# Fitting a minibinder to a Tdi1 domain

How do you grip a surface that is both greasy and charged? Nonpolar side chains favor burial, while charged ones give up their water reluctantly and need a partner in return. Our target, a T6SS immunity protein Tdi1 domain-containing protein from Flavobacteriaceae, mixes both kinds in one site.

The target sequence: MNIESFKNKYKNQKKLIDQKSAELTTPIKEINELFEQFGGFSFEKGIFRIHNFETSKKWTEIICETFPKYTNRIIVFGFDWIGRQYAKDINENFTYLFDIATGEDFILEQHISEFFNVDLIEYADETLDITGFKSWNSKNIELKFNEVVAYKVPLWLGGKDDPSNYEIFDAEVNWEINRQLMNK

The starting minibinder, 90 residues long: MLSSSSSEYNPWTERERELLLRAYDKLKDLMKELKEILDDDGKVYEFEVHVKDEEDDDELVLRFRHYRDRERNRAHLEMLEIEIIDDDEE

Predicted complex (target, then binder):
């Protein structure tokens, strides 16, 4: 899969985690190629991160626990600075977006190559809220691979959608507490 | 652009939200700590967190199960039950 436009736009690229297990693959050729080239990478201090095979397997399970209708239908491949997870349909040419802050799932109706070459290029701010990231991150903090910016007080508990209500927190714990509280 | 639809998705009553606001930070920190303690003994732990408002007599009870998922080699913290107990209705 050719994502040279993405690579040229998101120039600050760091591999933050290594994959230990040698023989993982996914049923999606494009994702296997993506993970071999960029698995475990963080882009622009954490605006976007690409899973490796191991974290993809874990997060696919987490997403399918949260949204059971996607069981055996998706492979999670990346996530953004506010903790939304992105997946490709195994059979269809759809990319999905999962947002635990709202409990919502979205179909982006684009192939994964178009996600990287169009959404993250021409619609980068609409997709990733780059303006919000820069506004919040005036101190130029680099997010660790497992870190996202979460709400200190969730919006559904009355928190404001405002940088004064942001904190860096563990992505998995943030997902799990909100998933469990929203299932009630 | 992808921000604020969350205020429309709310499974909780106003009273439940008030109790959760008091508990949320502590619960979040507890879940992180329990996740990190993990796996050393292989046992399953169940525990309850109670948040009580003495002025209103309402009690939020959160019940958790912590165990090691050995197939995935990770800790798992599962919330089994959430309830509001109103002493006047019991």
């Amino acid at each position: 899969m050719n994502i040279e436009s993405f690579k040229n736009k998101y120039k600050n690229q760091k591999k933050l985690i290594d994959q230990k297990s040698a023989e993982l693959t996914t049923p999606i050729k494009e994702i296997n190629e993506l993970f071999e080239q960029f698995g475990g990478f963080s882009f622009e201090k954490g605006i976007f991160r690409i899973h490796n095979f191991e974290t993809s397997k874990k997060w696919t399970e987490i997403i399918c626990e949260t949204f059971p209708k996607y069981t055996n239908r998706i492979i999670v491949f990346g996530f953004d600075w506010i903790g939304r997870q992105y997946a490709k349909d195994i059979n269809e040419n759809f990319t999905y977006l999962f947002d635990i802050a709202t409990g919502e799932d979205f179909i982006l109706e684009q192939h994964i190559s178009e996600f990287f070459n169009v959404d993250l290029i021409e619609y980068a701010d609409e997709t990733l809220d780059i303006t919000g990231f820069k506004s919040w991150n005036s101190k130029n903090i680099e997010l660790k691979f497992n870190e996202v910016v979460a709400y200190k007080v969730p919006l559904w508990l009355g928190g404001k959608d405002d940088p004064s209500n942001y904190e860096i927190f563990d992505a998995e714990v943030n997902w799990e507490i909100n998933r469990q509280l929203m299932n009630k | 652009m992808l921000s604020s639809s969350s205020s429309e998705y709310n499974p909780w009553t106003e009273r439940e939200r008030e109790l959760l606001l008091r508990a949320y930070d502590k619960l979040k920190d507890l879940m992180k700590e329990l996740k990190e303690i993990l796996d050393d003994d292989g046992k399953v732990y169940e525990f309850e967190v109670h948040v009580k408002d003495e002025e209103d007599d309402d009690e939020l009870v959160l019940r958790f199960r912590h165990y090691r998922d050995r197939e995935r080699n990770r800790a798992h913290l599962e919330m089994l039950e959430i309830e509001i107990i109103d002493d006047d209705e019991e």

Every structure here is a computer model, and every effect on binding is predicted from those models rather than measured. Each round mutates the running best binder, and its mutations carry forward only if the prediction improves.

## Round 1: M31F and R72M

For this variant, the predicted affinity improves. In the binder's first helix, F31 keeps methionine's contact with target I177 while offering a larger, stiffer surface. At loop position 72, arginine's salt bridge to target E61 gives way to methionine lying against target K57 and E61, and binder R74 picks up a bridge to E61.

Better packing with the charge still paired is a plausible explanation, though neither mutation can claim the credit alone. Both carry forward.

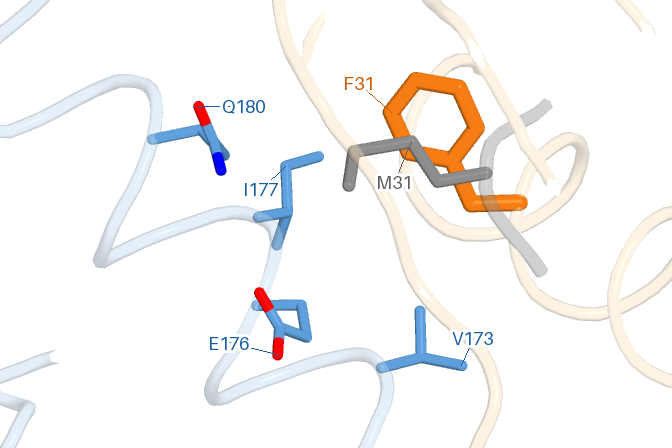
M31F, with the old side chain in gray, the new one in orange, and target V173, E176, I177 and Q180 in blue. These views use one predicted model apiece and draw its polar contacts as dashes; the description keeps to bonds found in a majority of the models.

## Round 2: L21I and A75H

This binder is predicted to be tighter than the running best. Helical L21 meets target V153, whereas I21 also reaches L157. In the binder's third strand, H75 keeps alanine's backbone hydrogen bond to target E172 and adds packing against it.

Nearby, binder Y24 trades contact with target L157 for closer contact with N178. Either mutation could be improving the fit, and both are kept.

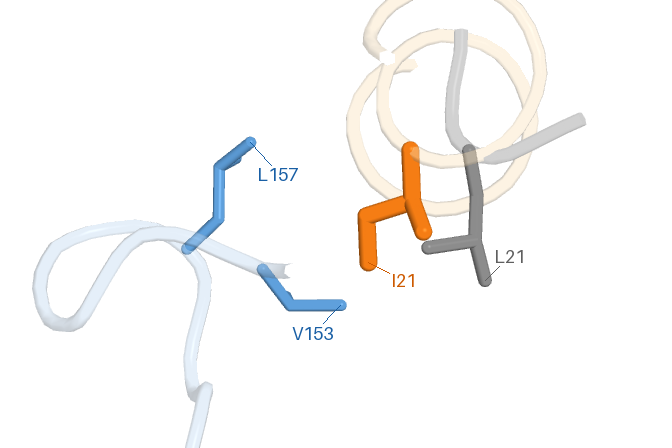
L21I beside target V153 and L157.

## Round 3: L2F and K28R

Our model estimates that this pair leaves binding about the same. Near the binder's N terminus, F2 loses leucine's contact with target F106. On the helix, R28 does what lysine does, pairing with target E167 and resting against F169 and I177, as one might expect of another long, positive side chain. Neither mutation is kept.

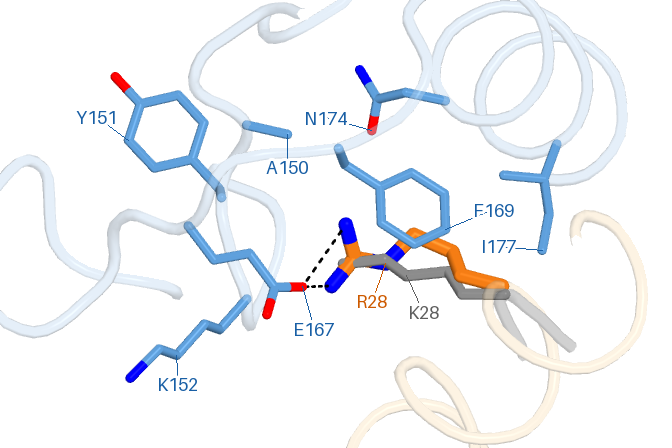
K28R with target residues including E167, F169 and I177.

## Round 4: W12Y and K28P

The computed affinity holds steady. In the binder's opening loop, Y12 reproduces tryptophan's contacts with target W156, L181 and K184, including the hydrogen bond to the L181 backbone. P28 stays against target F169 and I177 but loses the E167 salt bridge.

That bridge may be dispensable, although proline usually strains a helix, so its tolerance here deserves caution. The running best stands.

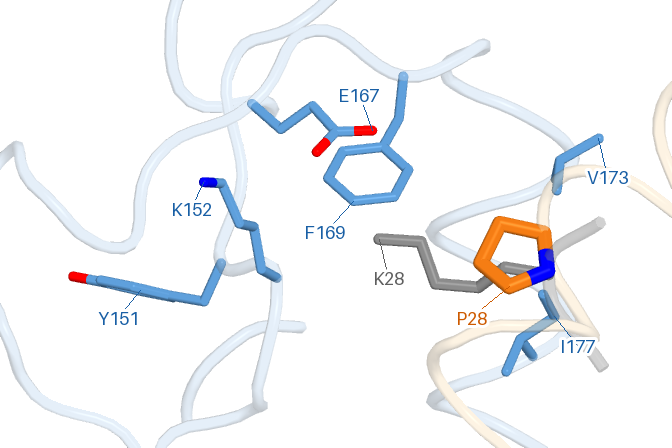
K28P near target E167, F169, V173 and I177.

## Round 5: S5E and L77I

This variant is predicted to be on par with the running best. In the opening loop, E5 gives up serine's hydrogen bonds to target K69 and D105. On the third strand, I77 adds target V173 to leucine's contacts with E176 and I177, keeping a backbone hydrogen bond to Q180 but losing the one to E176. These changes may be minor or may cancel, and neither mutation advances.

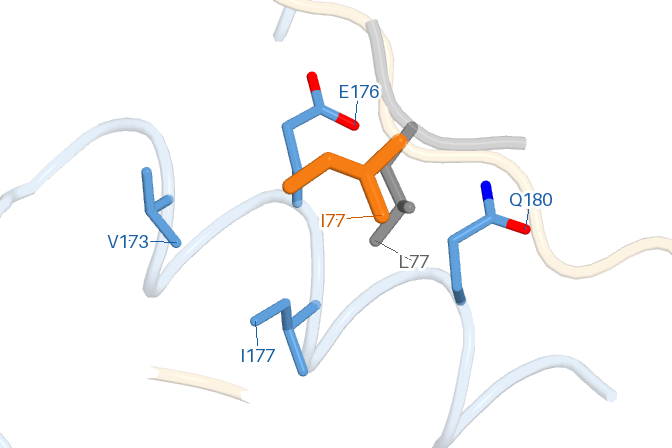
L77I among target V173, E176, I177 and Q180.

## Round 6: S7P

The model estimates no real change in binding. Serine in this binder loop has no stable partner, and proline only grazes target E104. There seems to be little interface here to gain or lose, and S7 stays.

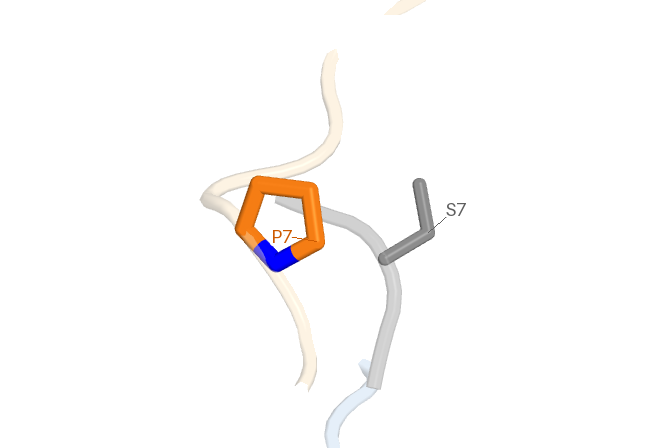
S7P, with the old binder laid onto the new pose and no target residue close enough to draw.

## Round 7: D25K

For D25K, the predicted affinity improves. Aspartate at this helix position only brushes target K152, and lysine likewise only brushes K152 and V153. Binder P11 and W12 even lose hydrogen bonds to the target, so direct contacts do not explain the gain.

Longer-range electrostatics or a subtle adjustment of the helix might contribute. D25K joins the running best.

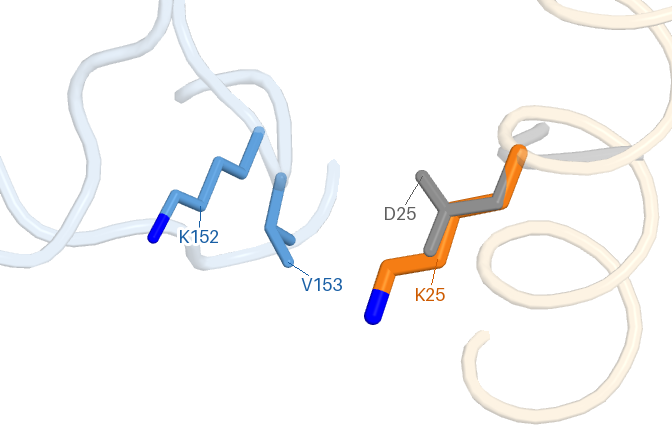
D25K beside target K152 and V153.

## Round 8: K28R and R74E

This binder is predicted to be far looser than the running best, and the model cannot place it reliably. Before mutation, binder K28 pairs with target E167, while R74 on the third strand lies against target K58 and I62 and forms salt bridges with E61, E65 and E176.

Glutamate would put a negative charge into that acidic cluster. Since K28R appears tolerated in round 3, R74E is the likelier cause, though it is not tested alone. Both are dropped.

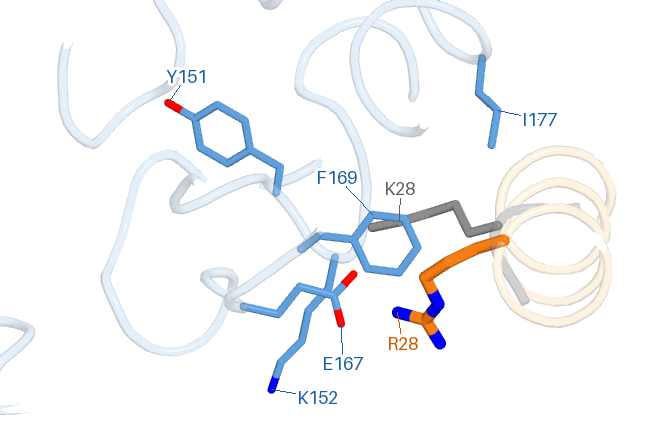
K28R, with the variant laid onto the earlier design's pose, near target Y151, E167, F169 and I177.

## Round 9: K28Y

Our model finds binding essentially unchanged. Tyrosine loses lysine's salt bridge to target E167 and its hydrogen bond to the Y151 backbone. It keeps target F169 and I177, reaches V173 and bonds to the D170 backbone as the pose shifts. One set of interactions seems to substitute for another, and K28 remains.

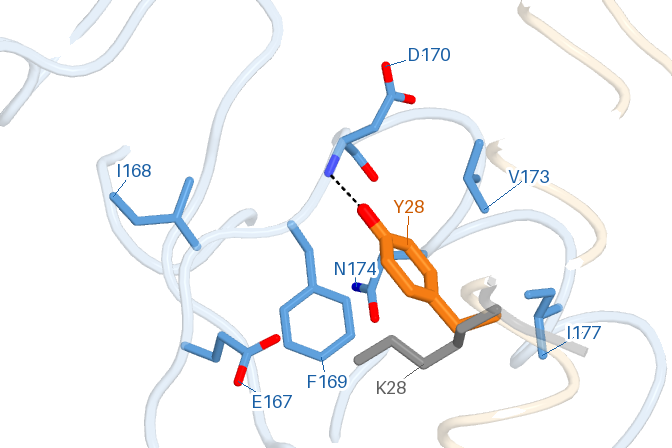
K28Y with target E167, F169, D170, V173 and I177.

## Round 10: F31A and N73E

The modelled affinity holds steady. Binder F31 covers target V173, E176 and I177, while alanine scarcely reaches V173 and I177. On the third strand, E73 retains asparagine's backbone hydrogen bond to target K58 and adds a salt bridge to target K20.

The new bridge may offset the lost packing, or the ring may matter less than it appears to. Neither mutation is adopted.

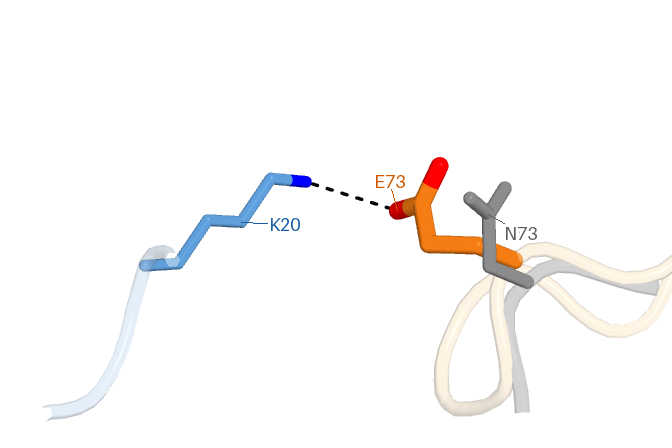
N73E and target K20.

## Round 11: I21T and E78H

The prediction is a much looser binder than the running best. Smaller, more polar T21 only skims target V153 and L157, which isoleucine sits firmly against. On the third strand, E78 hardly meets target Q180, and H78 makes similarly faint contact with R179 and Q180.

Lost hydrophobic packing is a reasonable suspect, but the pose also shifts and E78H removes a negative charge, so the cause stays open. Both are discarded.

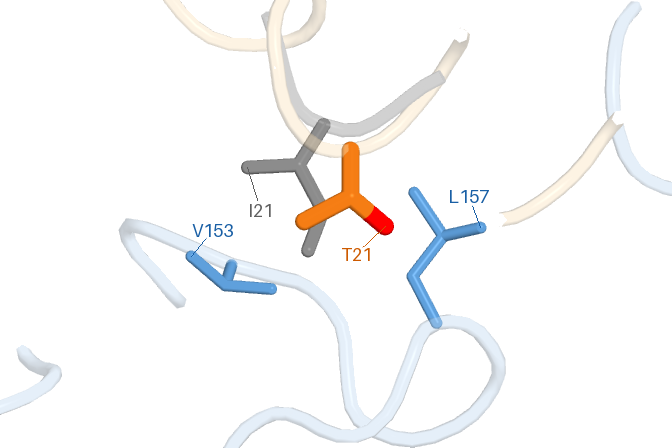
I21T beside target V153 and L157.

## Round 12: H76Y

The model estimates that H76Y diminishes binding. Histidine on the third strand sits at the fringe of target E61 and E65, and tyrosine extends that glancing contact to E176 and R179 as the pose shifts. A bulkier ring may suit this charged neighborhood poorly, but the contacts offer no clear cause. H76 stays.

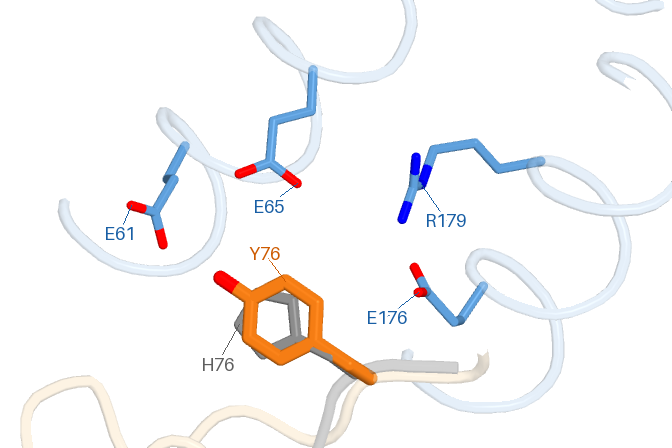
H76Y near target E61, E65, E176 and R179.

## Round 13: Y24L and L77A

The predicted affinity declines sharply, and no dependable bound structure emerges. In the running best, helical Y24 nestles against target P154, I177 and N178 and hydrogen-bonds to N178, while binder L77 also leans on target I177.

Leucine cannot supply tyrosine's hydroxyl, and alanine has little nonpolar reach. Shrinking both side chains probably undermines the center of the interface, although their shares cannot be separated. The running best is unchanged.

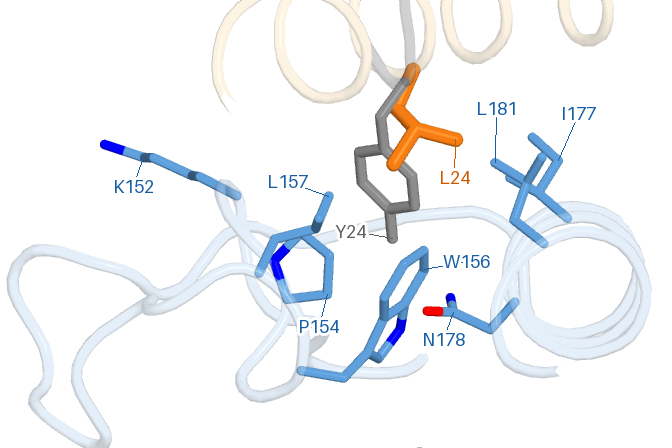
Y24L, with the variant laid onto the earlier design's pose, near target P154, I177, N178 and L181.

## Round 14: M72K

This variant is expected to bind more loosely than the running best. Lysine keeps methionine's contact with target E61 and adds a salt bridge there, but loses contact with K57. An exposed ion pair may not repay the lost packing, especially with the target's positive K57 and K58 close by. M72 is retained.

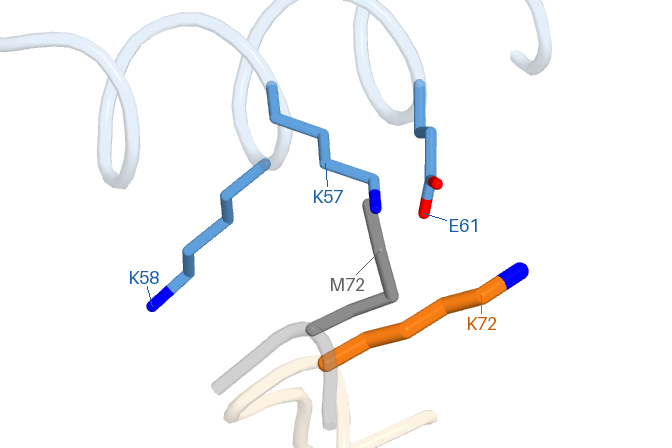
M72K with target K57, K58 and E61.

## Round 15: M72Q

Our model estimates that M72Q weakens binding. Glutamine is about as long as methionine, yet it replaces snug contact with target K57 and E61 with a light touch on K58 and E61.

Because glutamine is neutral, charge repulsion cannot explain both this round and the previous one. The position seems to prefer a nonpolar group against the carbon stems of the target's charged side chains. M72 stays again.

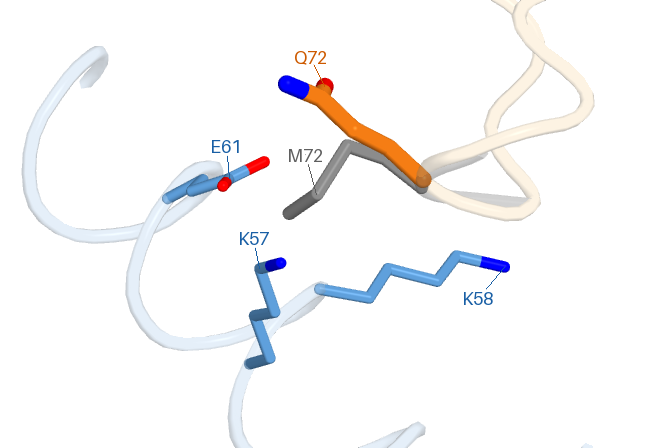
M72Q with target K57, K58 and E61.

## Round 16: P11K

The computed affinity holds steady. Proline in the opening loop hardly reaches target K184, while lysine hydrogen-bonds to its backbone. A bond at the very end of the target chain probably competes with water and earns little. P11K is not kept.

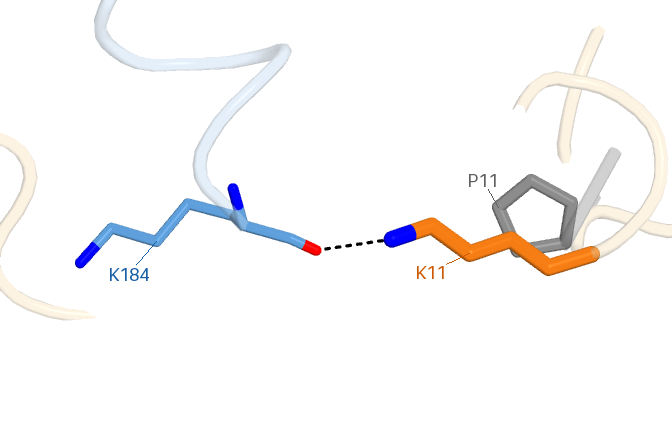
P11K beside target K184.

## Round 17: L20G and Y24R

This binder is predicted to be far looser than the running best. G20 all but loses leucine's contact with target L157. R24 keeps tyrosine's contacts with target P154 and I177 and its hydrogen bond to N178. It also reaches target F169 and L181 and bonds to N174 and the backbones of Y151 and K152.

Extra contacts need not mean a better design. Burying arginine's charge may be costly, and glycine both removes packing and tends to destabilize helices. Either could be responsible, and neither is kept.

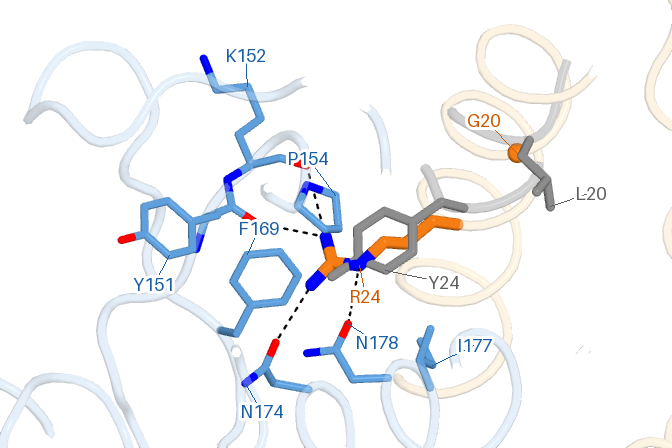
Y24R and L20G with target residues including Y151, K152, P154, I177 and N178.

## The final design

The overall best is the design from round 7, carrying L21I, D25K, M31F, R72M and A75H. Its predicted binding is far better than the starting design's, and its interface is modelled with confidence.

The final sequence: MLSSSSSEYNPWTERERELLIRAYKKLKDLFKELKEILDDDGKVYEFEVHVKDEEDDDELVLRFRHYRDREMNRHHLEMLEIEIIDDDEE

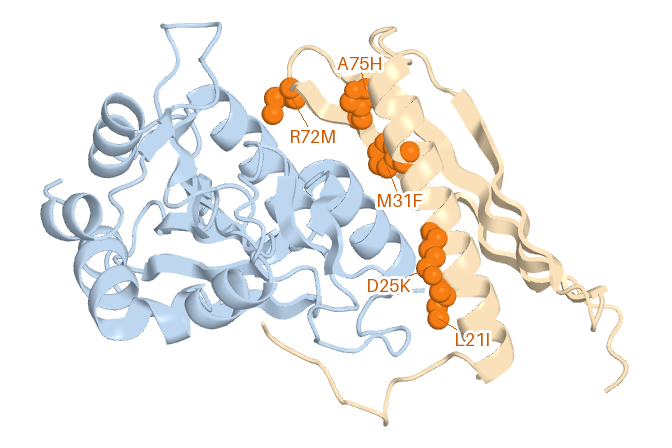
The final complex, with the target in pale blue, the binder in pale orange and side chains that differ from the start as orange spheres.

## What this target wants

The predictions favor a binder helix that covers the target's nonpolar patches. Binder L20 and I21 meet the target loop around V153 and L157, while Y24 combines ring packing near target P154 and I177 with a hydrogen bond to N178. Binder F31 adds coverage, though it is not shown to be essential. Lysine is favored over aspartate at binder position 25 for unclear reasons, and position 28 accepts varied side chains, all of which keep contact with target F169 and I177.

Along the binder's third strand and the loop before it, the favored design has nonpolar M72, positive R74 facing the target's glutamates, and histidine rather than tyrosine at 76. A sizable aliphatic side chain at 77 meets target I177, and backbone hydrogen bonds from binder positions 73, 75, 77 and 79 secure the strand.

The models argue against lysine or glutamine at 72. With less certainty, because the mutations come in pairs, they also argue against an acid at 74, a smaller or charged residue at 24, and trimming the nonpolar side chains at 20, 21 or 77. Changes in the binder's opening loop appear to matter little, so the predictions favor concentrating on the helix's nonpolar packing and the strand's match to the target's charges.